What strengthens a nanobody against a DUF7674 domain: a question-and-answer study

Target, the DUF7674 domain-containing protein from Atopobiaceae: MDETKLNTLLLERFPELTGQFEEYTSWQDGIETGCFLTFEDLLLPLARQALNAHDKDFLARMGDFIEELMTSDDEHAVNVATVGLIEGLKAYGNPLIRSFLGPVSLEEFDTMAY
Starting binder, a nanobody numbered sequentially along its chain: QVQLVESGGGLVQAGGSLRLSCAASGFTVSDVQMHWYRQAPGKEREWVAAIRWYSDSTHYADSVKGRFTISRDNAKNTVYLQMNSLKPEDTAVYYCNVFIIDDDLNSANYWGQGTQVTVSA

Structure prediction before any mutation:
């Protein structure tokens, strides 16, 4: 799964990001912008806000999205989910996210060194 | 108020090295992902490198991998770009950048003034 497909999937699962995505990527490769960048600078801050606000609906979507990537057969998608999302969520230090992670994502979250 | 001030650019021969600095104020560089971009004359601005806020892990454009290193000094609130094995195609104005989404989900893109790097053949 290339950058275009991953970014397209991001916007399908989180259409509320579309305006910020366009602003962020206008100085880059647009929909082809590296997914570590778009996931880390756009999706992670929204997840942090949702954790602080206890936005269960957003957190459920976030957990489902991460599990979708982690259970895919695509090594790049798994790596983007691990490095671009799970590591950042663990670094935030808010344990609420564990309640929304699927089984593959939760195992990675709990066992990673940080 | 966020400010980013780049320095360390100059004229260098191909194969040479430069270290760019980005002094930040109005935020803490270890709290956000920091970026370097560059813009050659007549071309669009191009992403170069990023350093993550919670680790020393880094991302690079393919054109600079193995030659450039982004790093951070938290005590000085400063980000660096070590550029080695410079090529004429690295000639550009280099910009430090941060994109911040606040607690109200407002976003802002902050740029420095840029520092010129010129690589002669």
């Amino acid at each position: 799964m290339d950058e275009t497909k991953l970014n397209t999937l991001l916007l399908e699962r989180f259409p509320e990001l579309t305006g910020q995505f366009e602003e962020y990527t206008s100085w880059q490769d647009g929909i082809e912008t590296g997914c570590f960048l778009t996931f880390e600078d756009l999706l992670l801050p929204l997840a942090r806000q949702a954790l602080n606000a206890h936005d269960k609906d957003f957190l459920a979507r976030m957990g489902d999205f991460i599990e979708e990537l982690m259970t895919s057969d695509d090594e790049h998608a798994v790596n983007v989910a691990t490095v671009g999302l799970i590591e950042g969520l663990k670094a935030y230090g808010n344990p609420l996210i564990r309640s929304f992670l699927g089984p593959v994502s939760l195992e990675e979250f709990d066992t990673m060194a940080y | 108020q966020v400010q980013l001030v780049e320095s360390g650019g100059g004229l260098v021969q191909a194969g040479g090295s430069l270290r760019l600095s980005c002094a930040a104020s109005g935020f803490t560089v270890s709290d956000v992902q920091m970026h370097w971009y560059r813009q050659a004359p007549g071309k669009e601005r191009e992403w170069v490198a990023a350093i993550r806020w919670y680790s020393d892990s880094t991302h690079y454009a393919d054109s600079v991998k193995g030659r450039f290193t982004i790093s951070r000094d938290n005590a000085k609130n400063t980000v660096y770009l070590q550029m080695n094995s410079l090529k004429p195609e690295d000639t550009a104005v280099y910009y430090c950048n941060v994109f911040i989404i606040d607690d109200d989900l407002n976003s802002a893109n902050y740029w420095g003034q840029g520092t010129q790097v010129t690589v002669s053949a």
Nothing here was tested in a laboratory: the structures and every effect on binding are a model's predictions.

Q: The starting design is the first running best. How does the mutant F99L + L105Q, with both mutations in CDR3, compare with it?
A: Predicted binding is much weaker, so the running best stays. There, the binder's Phe99 packs against the target's Glu23, Tyr24 and Leu42. Leu105 packs on target Leu46 and Gln49, and its backbone hydrogen-bonds to Gln20. The model places neither new side chain reliably. Losing the aromatic ring at 99 may be part of the cost, but the pair cannot show which mutation matters more.

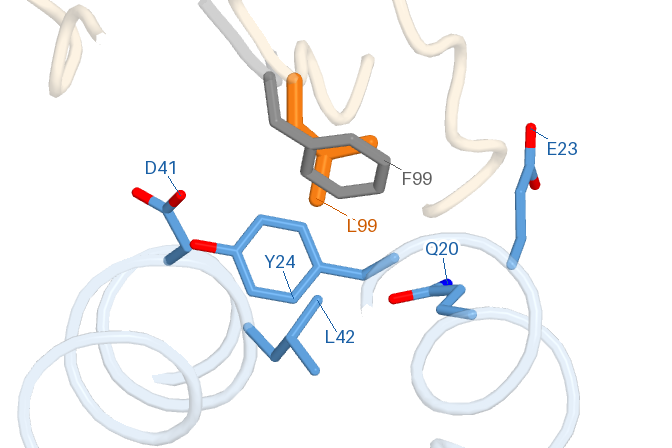
Close-up of F99L, with the old side chain gray, the new one orange, and target residues including Glu23, Tyr24 and Leu42 blue. Dashes in these pictures mark polar contacts in a single prediction; the discussion ignores those that don't recur across predictions.

Q: What does the mutant Q33N, in CDR1, do?
A: The modelled interaction gets much weaker, and the mutation is dropped. Gln33 of the binder hydrogen-bonds to the target's Asp41 and packs against it. Asparagine carries the same amide on a shorter side chain, so reach is a plausible problem. The mutant's own contacts are too uncertain to confirm that.

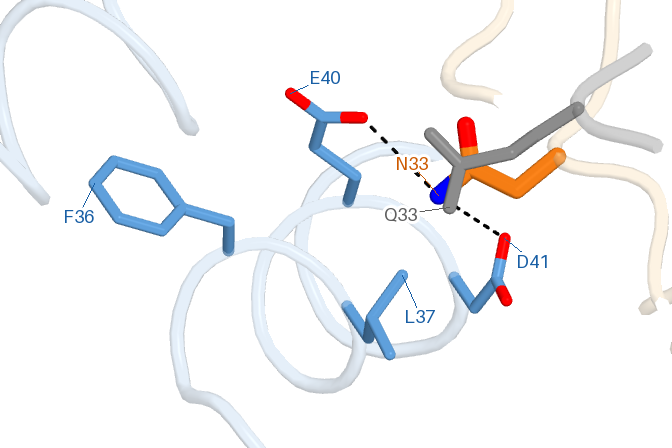
Close-up of Q33N beside the target's Phe36, Leu37, Glu40 and Asp41.

Q: What does the mutant F99I, in CDR3, do?
A: Predicted binding is much weaker, and the running best is unchanged. Phe99 rests on the target's Glu23, Tyr24 and Leu42. Isoleucine is also greasy but has no aromatic ring, which probably matters beside Tyr24. No dependable position emerges for the new side chain.

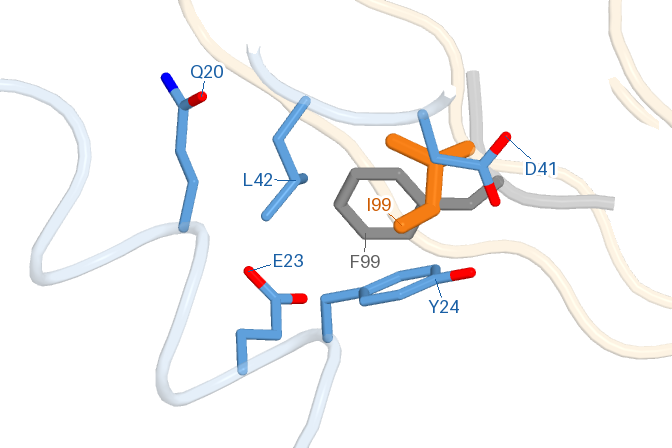
Close-up of F99I with the target's Gln20, Glu23, Tyr24, Asp41 and Leu42.

Q: How does the mutant I101S, also in CDR3, fare?
A: The modelled interaction gets weaker, so Ile101 is kept. This binder residue packs on the target's Leu42 and Pro45, both nonpolar. Serine is small and polar, and so likely a poor substitute there, though the model leaves its placement unsettled.

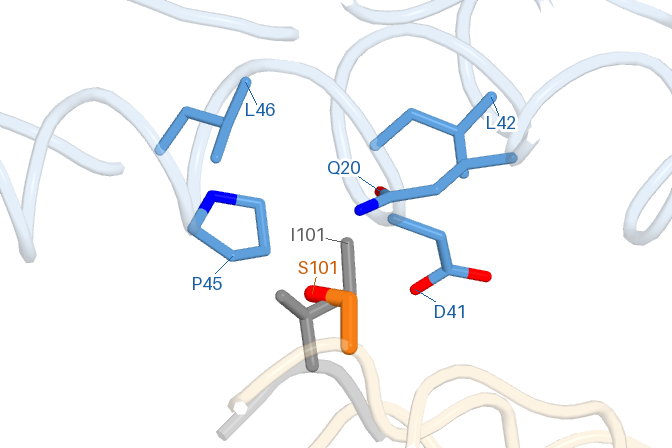
Close-up of I101S with target residues including Leu42, Pro45 and Leu46.

Q: How does the mutant R52K + I101F, pairing a CDR2 mutation with a CDR3 one, fare?
A: Predicted binding is weaker, and neither mutation is carried forward. Arg52 forms salt bridges with the target's Glu40 and Glu87, packs on Glu40, and hydrogen-bonds to the backbone of Val83. Ile101 packs on Leu42 and Pro45. Lysine keeps the positive charge and phenylalanine stays greasy, so the loss may come from a poorer fit in shape. With no trustworthy contacts for either newcomer, the two cannot be separated.

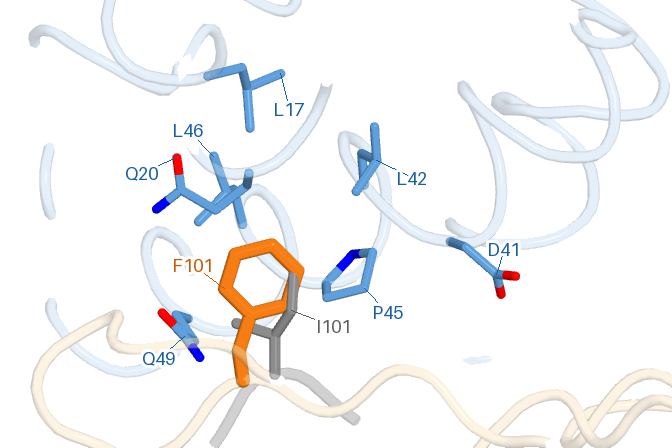
Close-up of I101F with target residues including Leu42, Pro45, Leu46 and Gln49.

Q: What happens with the mutant Q33N + N106R, in CDR1 and CDR3?
A: The modelled interaction gets weaker, and the running best holds. Gln33 again gives up its place on the target's Asp41, where the shorter asparagine may reach less well. Asn106 has no steady target contact to lose. Where Arg106 goes is unclear, so its contribution stays unknown.

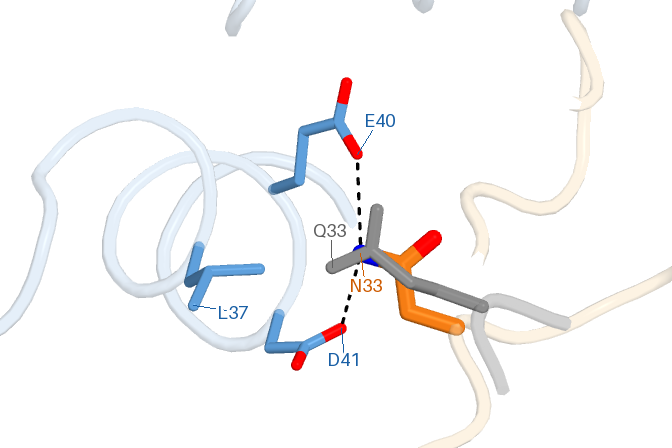
Close-up of Q33N, from the mutant with N106R, near the target's Leu37, Glu40 and Asp41.

Q: What happens with the mutant R52W + S107H, in CDR2 and CDR3?
A: Predicted binding is much weaker, and both mutations are dropped. Arg52 bridges the target's Glu40 and Glu87, while Ser107 packs on Gln20 and hydrogen-bonds to Glu23. Tryptophan has no positive charge to offer the two glutamates, a likely part of the loss. The share due to His107 is unknown, and neither new side chain is placed with confidence.

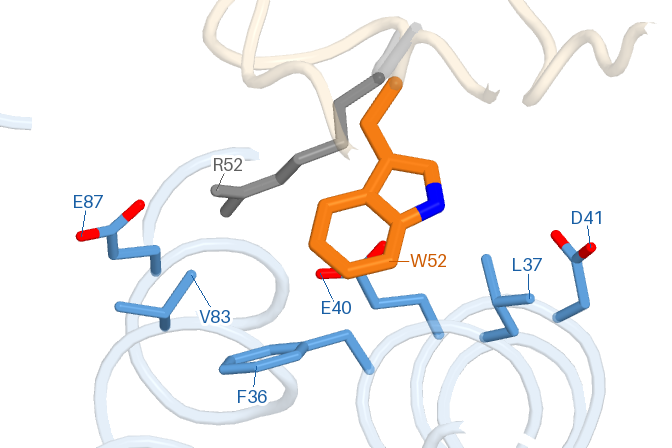
Close-up of R52W, the variant laid onto the earlier design's pose, with target residues including Glu40, Val83 and Glu87.

Q: What does the mutant N109W, in CDR3, do?
A: Predicted binding is much stronger, and Trp109 joins the running best. Asn109 only grazes the target's Glu23 and Trp27. Trp109 packs on Tyr24 and Trp27, and its side chain hydrogen-bonds to the backbone of Tyr24. A large aromatic group probably suits these aromatic neighbors. Elsewhere, the binder's Trp53 gains packing on Arg48 and the backbone of Asp102 gains a hydrogen bond to Gln49, while Leu105 and Ser107 each lose some packing.

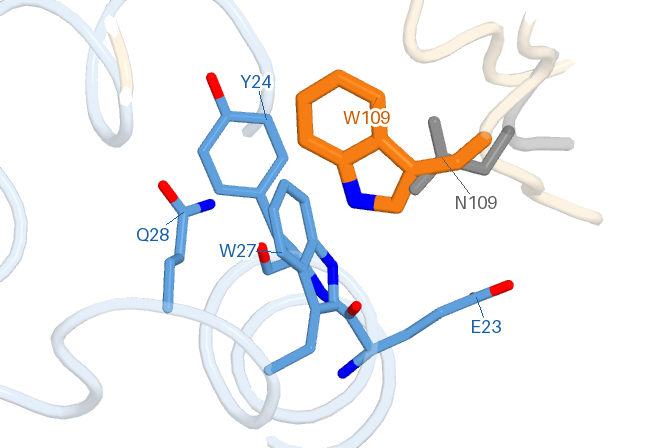
Close-up of N109W with the target's Glu23, Tyr24, Trp27 and Gln28.

Q: What does Q33N do when made on the running best that carries Trp109?
A: The modelled interaction gets much weaker, and Gln33 stays. This time the mutant's contacts are readable: Asn33 keeps the hydrogen bond to the target's Asp41 but loses the packing against it. That fits a side chain that is slightly too short. Arg52 gains packing on Val83, which does not make up the difference.

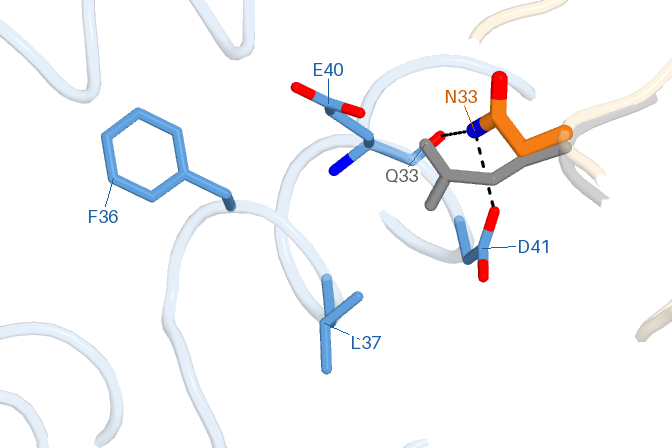
Close-up of Q33N, on the design with Trp109, near the target's Phe36, Leu37, Glu40 and Asp41.

Q: How does the mutant R52S + L105V, in CDR2 and CDR3, compare?
A: Predicted binding is weaker, and the running best is unchanged. Ser52 still hydrogen-bonds to the target's Glu40, but the salt bridges to Glu40 and Glu87 are gone, as expected when a charged side chain becomes a neutral one. Val105 loses Leu105's packing on Leu46 and its backbone bond to Gln20. Hydrogen bonds from Asp102 and Ser107 also disappear, while Trp53 gains packing on Leu44. The blame cannot be divided between the two mutations.

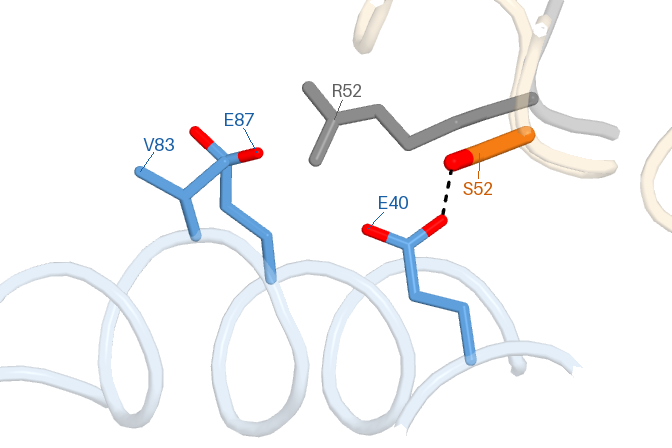
Close-up of R52S with the target's Glu40, Val83 and Glu87.

Q: How does the mutant V32N + W109H, in CDR1 and CDR3, compare?
A: The modelled interaction gets stronger, and both mutations are carried forward. His109 keeps the packing on the target's Tyr24 and Trp27, and its side chain hydrogen-bonds to the backbones of Glu23 and Tyr24. Histidine is smaller than tryptophan but still aromatic and polar, which may suit this spot. Residue 32 has no steady target contact before or after, yet its part in the gain is untested. His59 also gains packing on Leu37, and the backbone of Ile101 a hydrogen bond to Gln49.

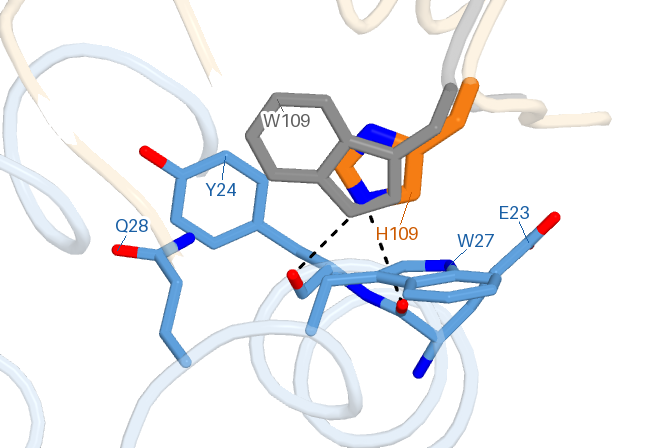
Close-up of W109H with the target's Glu23, Tyr24, Trp27 and Gln28.

Q: What does the mutant H35F, in CDR1, do?
A: Predicted binding is much weaker, so His35 remains. His35 hydrogen-bonds to the target's Asp41. Phenylalanine's side chain cannot form such a bond, which probably leaves the charged aspartate poorly served. The model finds no dependable arrangement for Phe35.

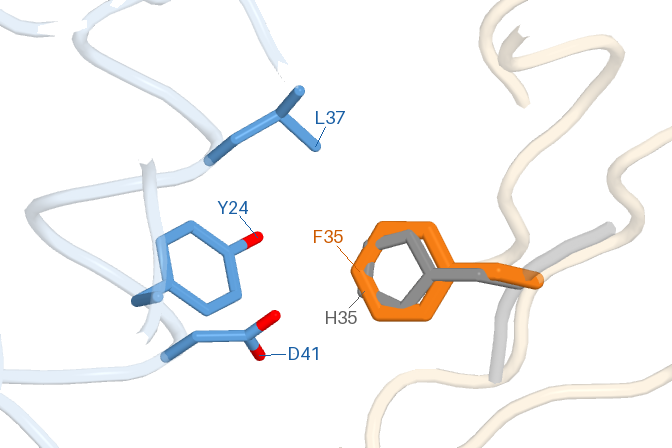
Close-up of H35F with the target's Tyr24, Leu37 and Asp41.

Q: What does the mutant R52Y, in CDR2, do?
A: The modelled interaction gets weaker, and Arg52 is kept. Tyr52 still packs on the target's Glu40 but has no salt bridge with it. The missing positive charge is the likeliest reason. Gln33 also loses a hydrogen bond to Glu40, and Tyr54 its packing on Leu44.

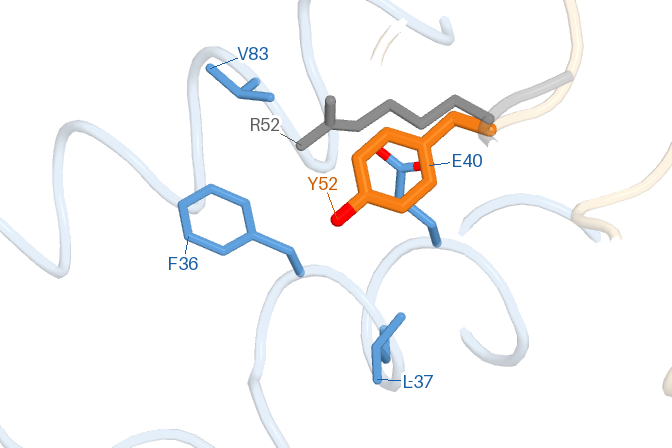
Close-up of R52Y with the target's Phe36, Leu37, Glu40 and Val83.

Q: What does the mutant S57R, in CDR2, do?
A: Predicted binding is stronger, and Arg57 joins the running best. Ser57 has no steady target contact, whereas Arg57 packs on the target's Val83 and forms a salt bridge with Glu87. Adding a positive charge beside an acidic residue plausibly explains the gain. Nearby, Tyr54 gains packing on Tyr92 and Ser55 on Tyr114, at the price of a few contacts from Gln33 and Tyr54.

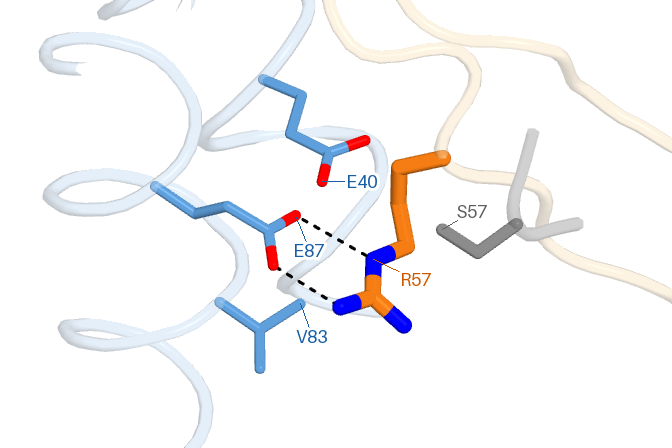
Close-up of S57R with the target's Glu40, Val83 and Glu87.

Q: How does the mutant R57W + F99L, in CDR2 and CDR3, fare?
A: The modelled interaction gets much weaker, and both mutations are dropped. Arg57 holds the target's Glu87, and Phe99 packs on Gln20, Glu23, Tyr24 and Leu42. The mutant gives up a positive charge at one site and an aromatic ring at the other, either of which could hurt. Neither replacement settles into a reliable position, so the costs cannot be split.

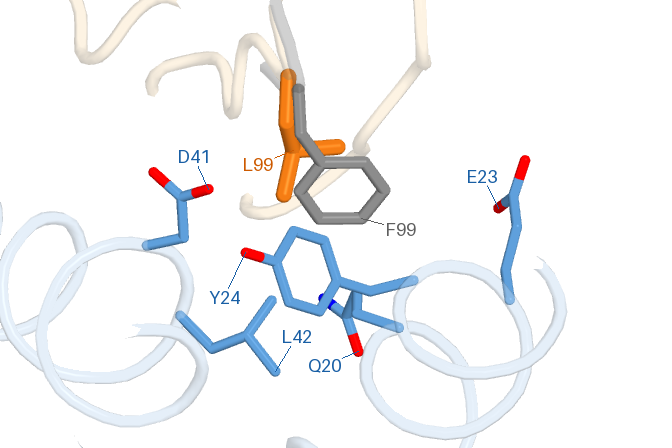
Close-up of F99L, from the mutant with R57W, with target residues including Glu23, Tyr24 and Leu42.

Q: How does the mutant D103E, in CDR3, fare?
A: Predicted binding is about the same, and the running best keeps Asp103. Both the old and new side chains sit at the edge of the contact, only just meeting the target's Gln49. The charge is unchanged too, so a neutral result is unsurprising.

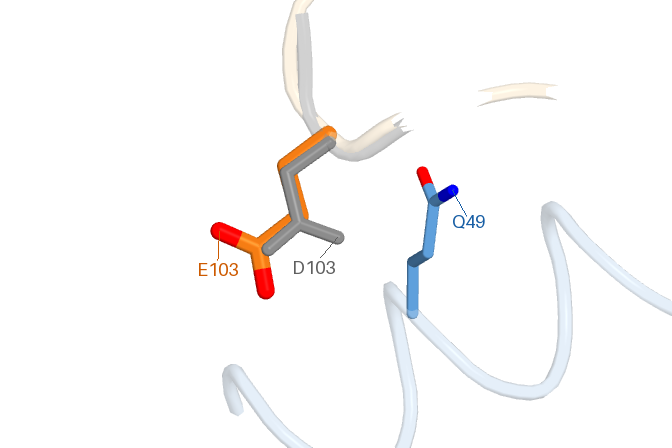
Close-up of D103E with the target's Gln49.

Q: What happens with the mutant D31N + S107N, in CDR1 and CDR3?
A: Predicted binding is much weaker, and neither mutation is kept. Asn31 retains the backbone hydrogen bond to the target's Arg48. Asn107 packs on Gln20 but loses Ser107's hydrogen bond to Glu23, a possible reason for the drop. The backbone bond from Asp102 to Gln49 goes as well. Which mutation does the harm is not resolved.

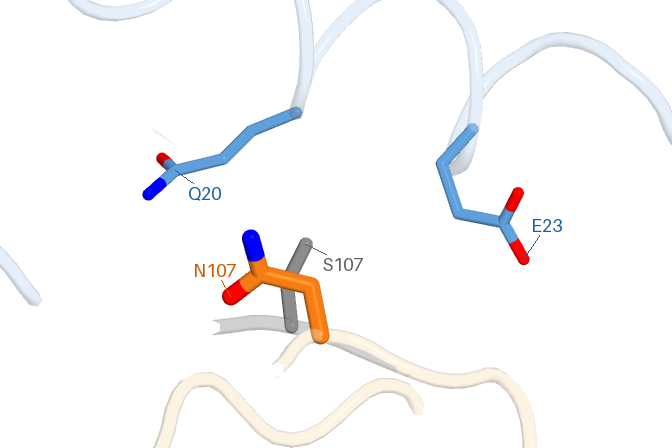
Close-up of S107N with the target's Gln20 and Glu23.

Q: What happens with the mutant F99Y, in CDR3?
A: The modelled interaction gets much weaker, and Phe99 stays. The contacts at this position do not explain it: Tyr99 still packs on the target's Glu23, Tyr24 and Leu42, and gains hydrogen bonds to Glu23 and the backbone of Gln20. Losses appear elsewhere, as Asp31 lets go of Arg48 and Trp53 no longer packs on Leu44 or Arg48. The added polar hydroxyl may disturb the wider fit, but that is only a guess.

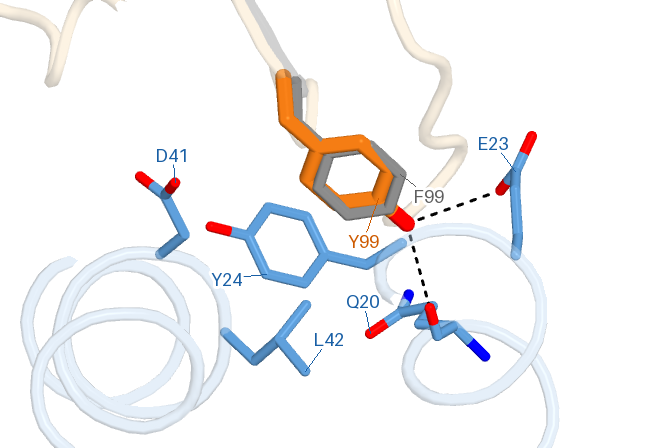
Close-up of F99Y with the target's Gln20, Glu23, Tyr24, Asp41 and Leu42.

Q: What happens with the mutant Y54H + I101R, in CDR2 and CDR3?
A: Predicted binding is much weaker, and the running best stands. His54 keeps packing on the target's Tyr92 but loses Ala91. Ile101 had packed on Gln20, Leu42 and Leu46, and Arg101 makes only loose contact in that area. A charged side chain is probably unwelcome near those leucines, though His54 may share the blame. Backbone hydrogen bonds to Gln49 from residues 101 and 102 are lost too.

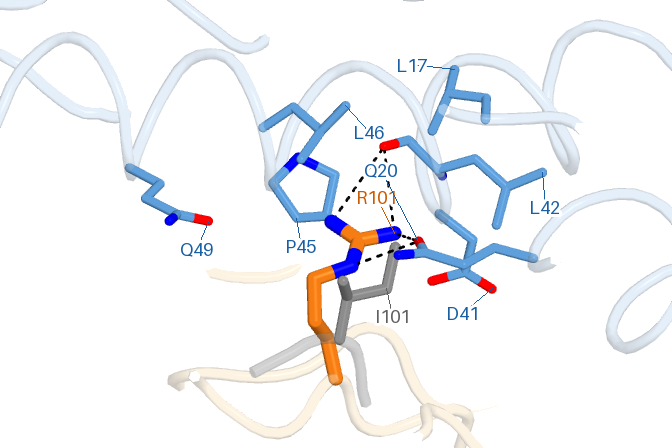
Close-up of I101R with target residues including Gln20, Leu42, Pro45, Leu46 and Gln49.

The overall best is therefore the starting design with V32N + S57R + N109H, and its predicted binding is much stronger than the start's. Its full sequence is: QVQLVESGGGLVQAGGSLRLSCAASGFTVSDNQMHWYRQAPGKEREWVAAIRWYSDRTHYADSVKGRFTISRDNAKNTVYLQMNSLKPEDTAVYYCNVFIIDDDLNSAHYWGQGTQVTVSA

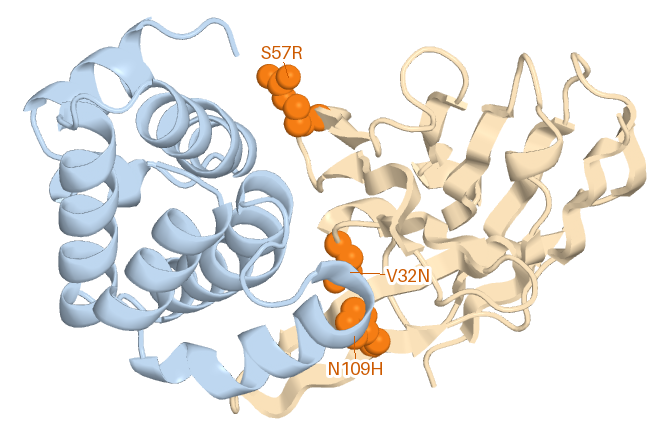
The whole final complex, with the target pale blue, the binder pale orange, and the side chains that differ from the start shown as orange spheres.

What does this target want from a binder? The predictions favor positive charge in CDR2 facing the target's acidic Glu40 and Glu87. Arg57 adds to the interaction, and every replacement tried at Arg52 weakens it, although only tyrosine was tested there alone. In CDR1, they favor Gln33 and His35, both bonded to Asp41; a shorter amide or a purely greasy ring does worse.

In CDR3, they favor an aromatic side chain that can also hydrogen-bond at position 109, against Tyr24 and Trp27. Tryptophan clearly beats asparagine there, while histidine's further gain came together with V32N. Position 99 wants phenylalanine itself, since leucine, isoleucine and even tyrosine all do much worse. Position 101 favors isoleucine: serine alone weakens the interaction, and phenylalanine and arginine did so only in pairs. Ser107 and Leu105 look worth keeping, but they were changed only alongside other residues. Position 103 tolerates glutamate.

The predictions advise against removing charge opposite the glutamates, shortening the side chain that meets Asp41, or putting small polar groups beside Leu42 and Pro45.